# Nanobody design against a DUF1289 domain-containing protein from Gammaproteobacteria

Target sequence: MKPNATTAMEQLIEEVRFTIPFELPVSDLCSGICNGCSKKLIDFLDIEIGDWEQRLQQGEKPGLGDIEKLAKTSRKIYRVLQKNKLV

Starting nanobody, numbered sequentially along the chain: EVQLQASGGGLVQAGGSLRLSCAASGRTDDIAVMAWFRQAPGKEREFVTAINWKNGRTSYTDSVKGRFTISRDNAKNTVYLEMNSLKPEDTAVYYCATLESDSDFYFRNEDNYNYWGQGTQVTVSS

The predicted pose of the binder on its target:
Amino acid sequence: MKPNATTAMEQLIEEVRFTIPFELPVSDLCSGICNGCSKKLIDFLDIEIGDWEQRLQQGEKPGLGDIEKLAKTSRKIYRVLQKNKLV
Amino acid sequence: EVQLQASGGGLVQAGGSLRLSCAASGRTDDIAVMAWFRQAPGKEREFVTAINWKNGRTSYTDSVKGRFTISRDNAKNTVYLEMNSLKPEDTAVYYCATLESDSDFYFRNEDNYNYWGQGTQVTVSS
């Protein structure tokens, strides 16, 4: 079963919110060797997700390209966090 | 190399409650997500709920929100599914599954799950 575009974006946002540790304190992000890149990536994704959450709440309908772009960005950030053992 | 044992299914009248358990054993160090899926007769298996093993965050499919609660007991490597206000459409075999720390985080996609339990039958009569 394939959801409509709004549902698909909502599910993606939920998956990102479920997985990415947006609430990690700076001390955990910089333990040992500092992972400044990880903090920047997490902060960037937080802004992108929050923007889409607000746009969806306001009734904006995402396109399939919007979903693909956010999914690609989220996957890239997730892999960096995996490499740095933050997820 | 993870073994999953699901239990707690049964026959219950509509409006009733059940509690399912899924115990993990073997090499459990790399579990990232534990989830429940269900398959009704003649239908494809569908996502029900998941819990993030590291941070305890949960997710639910829309049809069970407010009625089902997933929880975990890390000391026992066990997740529970409390099912309340059961409806005949909840009738299915319920499977637990684990998603390990791998490259994908799409926990609603059953293809990403590495290990599966045998399932436990839940039957809700009207």

Every structure and outcome here reflects a computer model's prediction of the interface, and none is a laboratory measurement.

## The CDR3 aromatics

How does p.Tyr106His compare with the starting nanobody?

Result: It is superior by the score and becomes the best design so far. Tyr106 lies against target Glu15 and hydrogen-bonds to target Arg75. Histidine keeps both contacts and adds a hydrogen bond to Glu15, which may explain the gain.

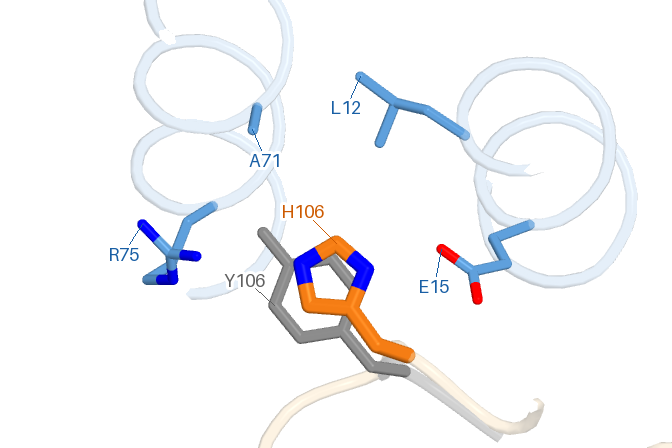
The p.Tyr106His change near target Glu15 and Arg75, with the old side chain gray, the new one orange and target residues blue. Throughout, dashed lines are the polar contacts of just the one model drawn; the text goes by what most predictions agree on, which may be fewer bonds.

What does p.Phe105Met do next door?

Result: The design is inferior by the score and is dropped. Phe105 nestles among target Leu12, Glu15, Val16, Thr19, Ser74, Arg75 and Tyr78. The methionine design has no reliable predicted pose, so its contacts cannot be compared.

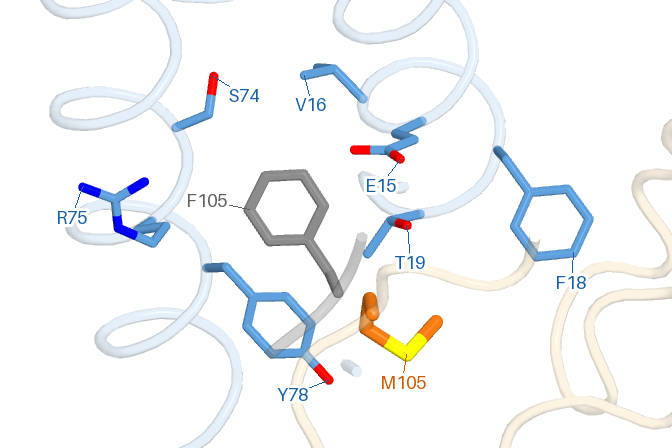
The p.Phe105Met change amid target Val16, Thr19, Ser74 and Tyr78.

## CDR2 and the flanks of the site

How do p.Ile51Glu and p.Ser101Phe fare together?

Result: Inferior by the score, the pair is discarded. Position 51 only grazes target Phe18 either way. In CDR3, Ser101 makes backbone hydrogen bonds to target Tyr78 and Gln82, whereas phenylalanine merely brushes Gln82. Those lost bonds may matter, but neither change is tested alone.

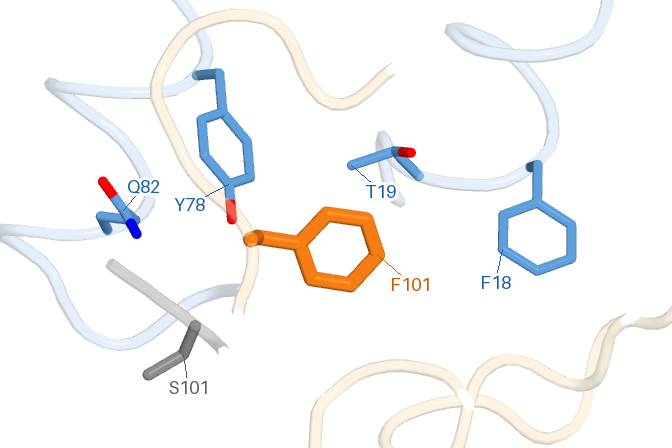
The p.Ser101Phe change near target Tyr78 and Gln82.

What follows from the charge reversal p.Lys54Glu?

Result: By the score it is inferior, so lysine stays. Lys54 hydrogen-bonds to the backbone of target Lys85 and rests on target Val87. Glutamate makes no lasting contact, plausibly because it cannot donate that bond and is repelled by the target's terminal carboxylate.

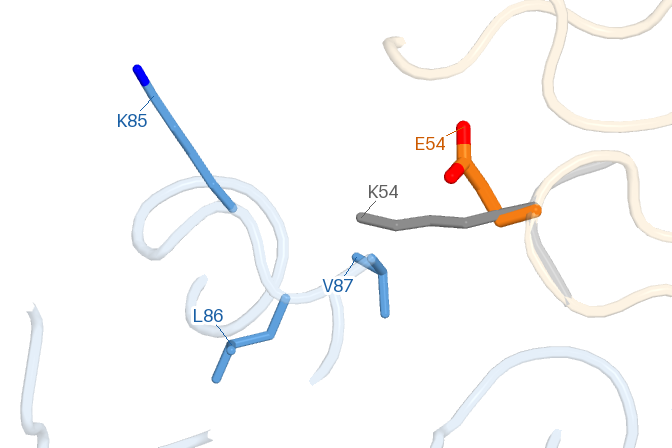
The p.Lys54Glu change beside target Lys85, Leu86 and Val87.

## CDR3 against the target's helices

What happens with p.Trp53Met and p.His106Phe?

Result: This design is superior by the score, and both changes carry forward. Neither residue at 53 holds a steady target contact. Phe106 trades histidine's hydrogen bonds for packing against target Leu12, Glu15, Ala71 and Arg75. The nonpolar ring probably suits Leu12, Ala71 and the carbon stems of the charged residues, though its effect is not isolated.

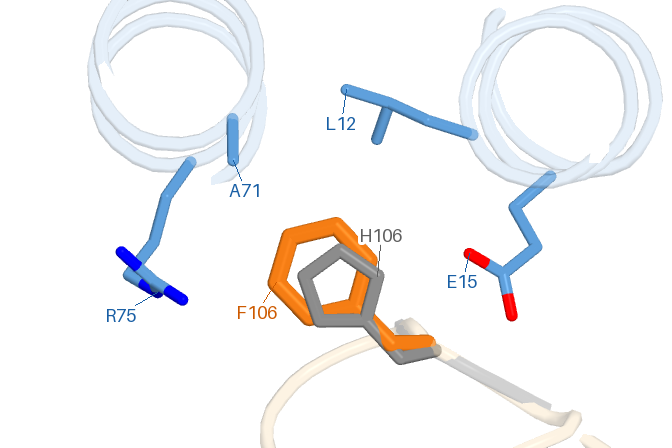
The p.His106Phe change among target Leu12, Glu15, Ala71 and Arg75.

How does p.Ser101Val with p.Phe106Tyr compare?

Result: The score marks it far inferior, and it is set aside. Val101 keeps the backbone bond to target Gln82 but loses the one to Tyr78. Of phenylalanine's target partners, Tyr106 retains only Glu15. Its hydroxyl may fit poorly near target Leu12 and Ala71, but valine could also contribute.

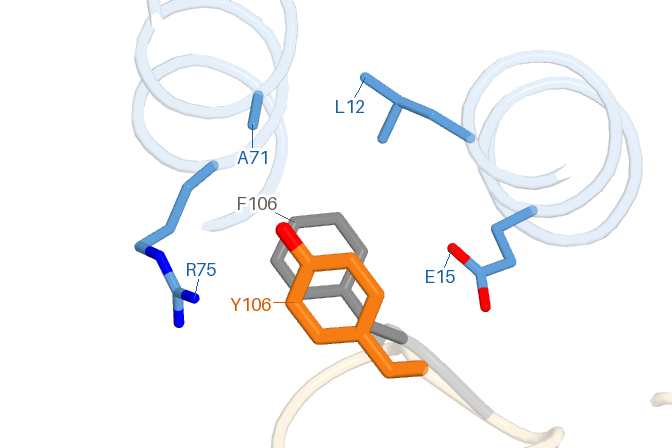
The p.Phe106Tyr change facing target Leu12, Glu15, Ala71 and Arg75.

What comes of combining p.Phe105Met with p.Phe107Tyr?

Result: The combination is superior by the score and becomes the best design so far. Met105 keeps phenylalanine's packing on target Val16, Thr19, Ser74 and Tyr78, but not Glu15. Tyr107 still lies against target Glu15 and Phe18, without the earlier backbone bond to Glu15. The contacts do not explain the gain. Methionine fared poorly before, so its value may depend on its neighbours, now Phe106 and Tyr107.

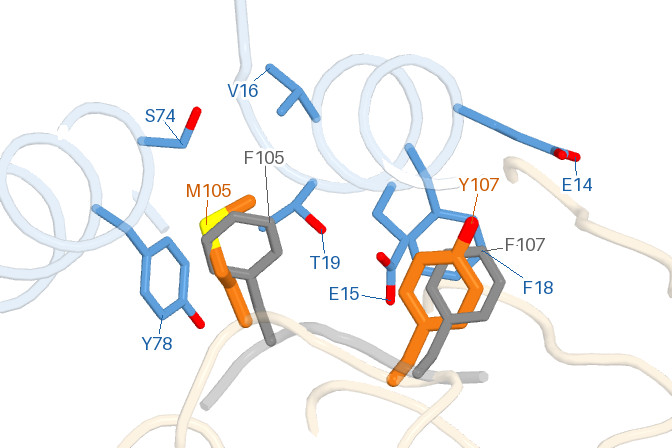
The p.Phe105Met and p.Phe107Tyr changes beside target Glu15, Val16, Phe18, Thr19 and Tyr78.

## Around target Gln82 and Phe18

What is the effect of p.Asp102Ser?

Result: The two designs are about level by the score, and Asp102 stays. Both residues scarcely reach target Gln82, so the negative charge seems to matter little here.

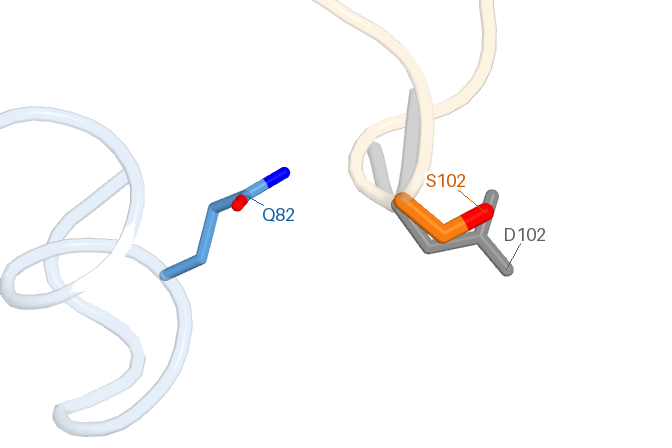
The p.Asp102Ser change near target Gln82.

Where does p.Asn52Ile with p.Asp102Pro stand?

Result: It is inferior by the score and is not kept. Ile52 still touches target Phe18, but its nonpolar side chain cannot replace asparagine's hydrogen bond to that residue's backbone. Nanobody Arg57 also loses its bonds to the backbone of target Arg17 and Ile20. These losses may outweigh the gains, which include a backbone bond from Pro102 to target Gln82.

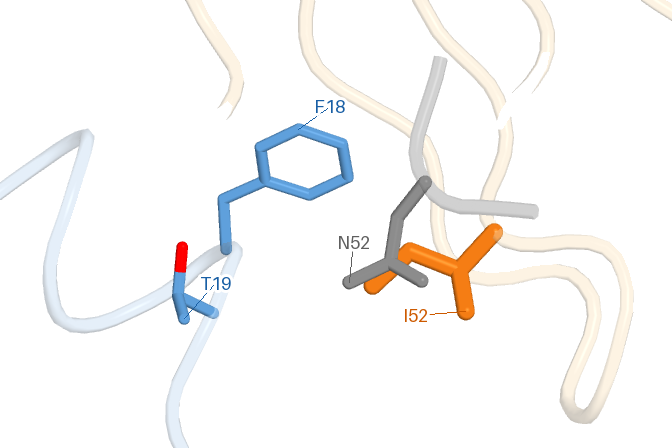
The p.Asn52Ile change beside target Phe18 and Thr19.

How does p.Val33Arg in CDR1 perform?

Result: Arginine is inferior by the score, so valine remains. Both pack against target Phe18, and arginine adds a hydrogen bond to target Tyr78, while nanobody Asp104 loses its packing on target Arg75. The contacts give no clear cause, although a long, charged chain may be costly beside Phe18.

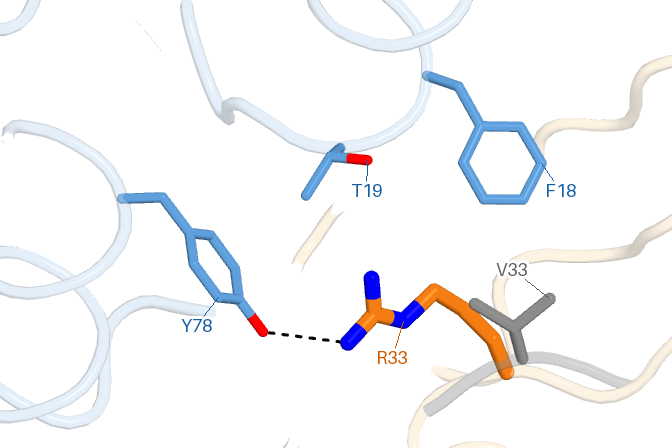
The p.Val33Arg change near target Phe18, Thr19 and Tyr78.

What about p.Ser59Asn together with p.Asp102Gly?

Result: Far inferior by the score, this pair is dropped. Asn59 stays against target Phe18 but lacks serine's hydrogen bond to target Glu14. Gly102, like aspartate, hardly meets target Gln82. Either the missing bond or a looser CDR3 could be responsible.

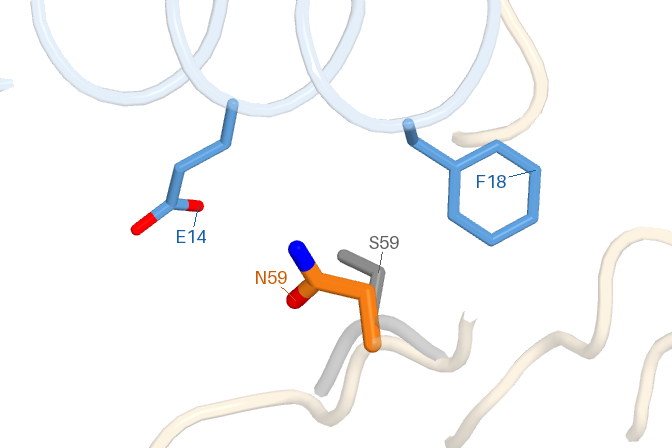
The p.Ser59Asn change next to target Glu14 and Phe18.

How does p.Tyr107His turn out?

Result: The design is far inferior by the score, and tyrosine stays. Histidine keeps the packing on target Glu15 and Phe18 and even adds hydrogen bonds to Glu15, so the contacts do not account for the drop. The larger, less polar ring of tyrosine or phenylalanine may cover this surface better.

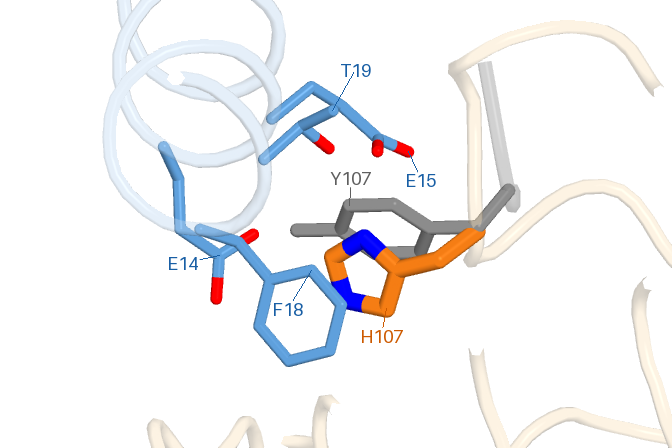
The p.Tyr107His change against target Glu15 and Phe18.

What does p.Asn52Tyr bring?

Result: This change is inferior by the score and is left behind. Like isoleucine, tyrosine touches target Phe18 without bonding to its backbone. Nanobody Ala50 loses contact with Phe18, and nanobody Arg57 loses its bond to target Ile20. Both replacements suggest that the small amide of Asn52 helps seat CDR2.

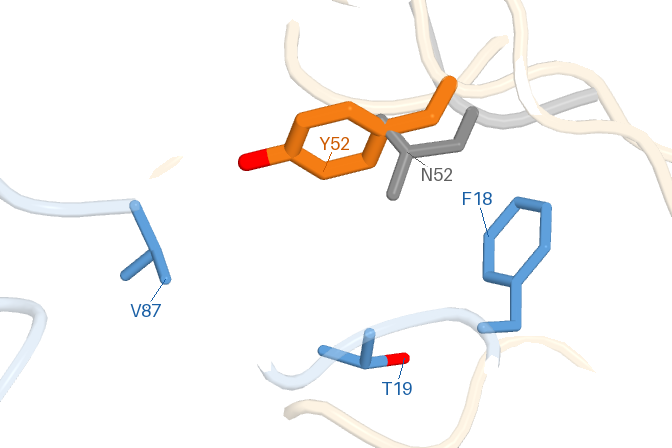
The p.Asn52Tyr change near target Phe18, Thr19 and Val87.

## Along CDR3 and its neighbours

How does p.Ser103Gly compare?

Result: Glycine is superior by the score and joins the best design so far. The backbone bond to target Gln82 survives, needing no side chain, while nanobody Asp104 stops packing on target Arg75. No new contact explains the gain, but glycine may let the loop bend with less strain.

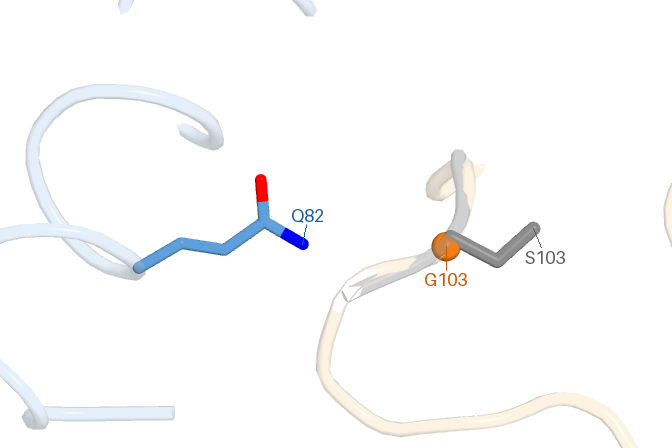
The p.Ser103Gly change beside target Gln82.

What happens when p.Met105Ile accompanies p.Arg108Tyr?

Result: By the score the pair is inferior, and neither is kept. Branched Ile105 reaches target Ile20 but loses methionine's packing on target Ser74 and its backbone bond to Thr19. Tyr108 still contacts target Gln11 and Glu15, but a neutral hydrogen bond replaces arginine's salt bridge to Glu14. Either loss could matter.

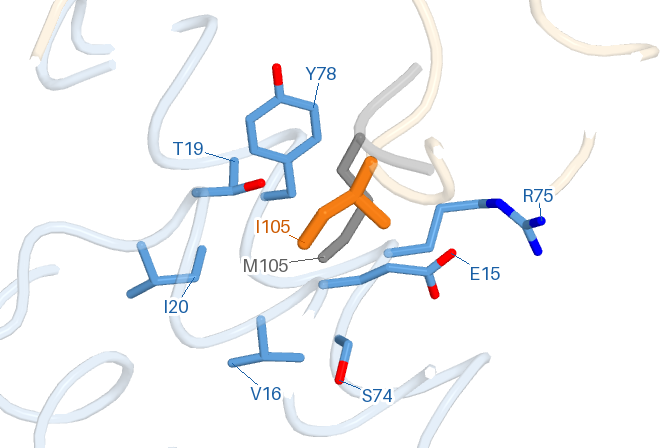
The p.Met105Ile change among target Val16, Thr19, Ile20, Ser74 and Tyr78.

How do p.Val33Ile and p.Met105Tyr fare?

Result: They are far inferior by the score and are discarded. Ile33 touches target Phe18 as valine does. Tyr105 gains packing on target Glu15 and a hydrogen bond to Ser74 but loses the backbone bond to Thr19. Nanobody Phe106 stops packing on Glu15, and nanobody Arg108 swaps its backbone bond to Glu15 for a salt bridge. Tyrosine may disturb the loop, though isoleucine could share the cost.

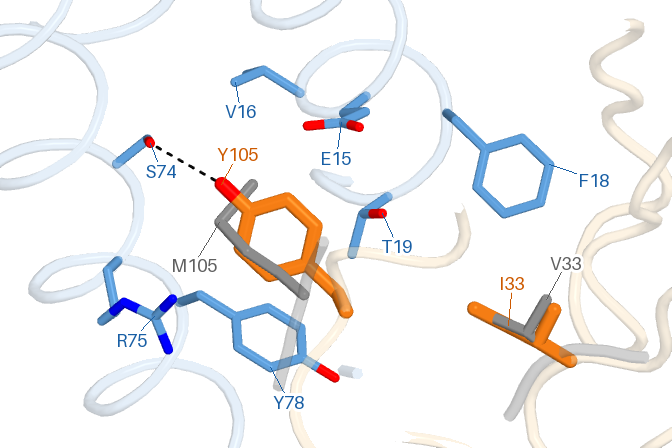
The p.Val33Ile and p.Met105Tyr changes near target Glu15, Phe18, Thr19 and Ser74.

What is the outcome of p.Ile51Phe with p.Ser101Arg?

Result: The design is roughly equal by the score, so the best design so far stands. Position 51 still only skims target Phe18, Arg101 preserves the backbone bond to target Gln82, and nanobody Lys54 picks up packing on target Val87. Larger side chains appear tolerable here when the backbone bond survives.

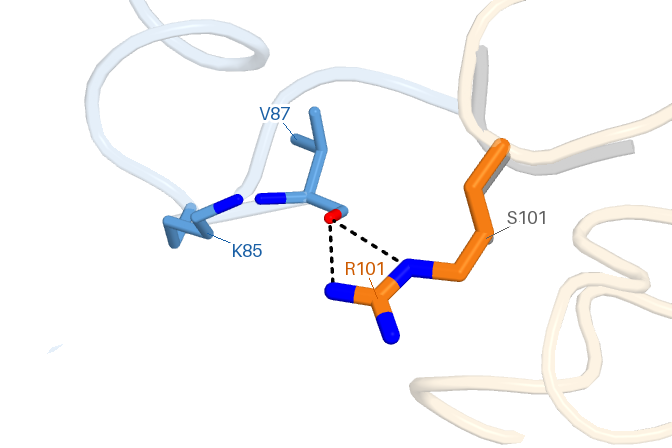
The p.Ser101Arg change with target Lys85 and Val87.

## What this target wants from a binder

The best design overall carries p.Trp53Met, p.Ser103Gly, p.Phe105Met, p.Tyr106Phe and p.Phe107Tyr. It is far superior to the start by the score, and its interface is predicted with confidence.

Final nanobody: EVQLQASGGGLVQAGGSLRLSCAASGRTDDIAVMAWFRQAPGKEREFVTAINMKNGRTSYTDSVKGRFTISRDNAKNTVYLEMNSLKPEDTAVYYCATLESDGDMFYRNEDNYNYWGQGTQVTVSS

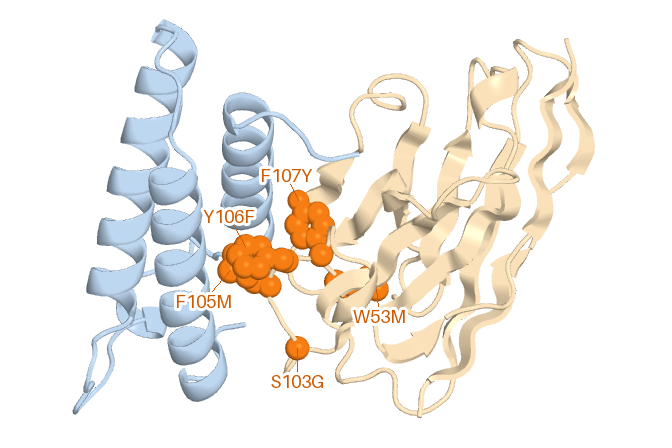
The final complex, with the target pale blue, the nanobody pale orange and side chains that differ from the start shown as orange spheres.

The predictions favor surrounding target Phe18 with small side chains at nanobody positions 33, 50, 52 and 59, and a large aromatic ring at 107. Polar anchors hold the edges: Asn52 and Arg57 bond to the target backbone, and Ser59 to target Glu14. Salt bridges join nanobody Arg57, Asp104 and Arg108 to target Glu23, Arg75 and Glu14, respectively.

Against the helices, the predictions favor nonpolar CDR3 side chains: Phe106 toward target Leu12 and Ala71 and, alongside Phe106 and Tyr107, flexible Met105 toward target Val16 and Tyr78. Nanobody positions 101 and 103 hold target Gln82 through their backbones, with glycine preferred at 103.

They disfavor arginine at 33, isoleucine or tyrosine at 52, glutamate at 54 and histidine at 107. Asparagine at 59, isoleucine or tyrosine at 105, and reintroduced tyrosine at 106 or new tyrosine at 108 also warrant caution, though each was tried only with another change. An extra hydrogen bond alone does not ensure stronger predicted binding.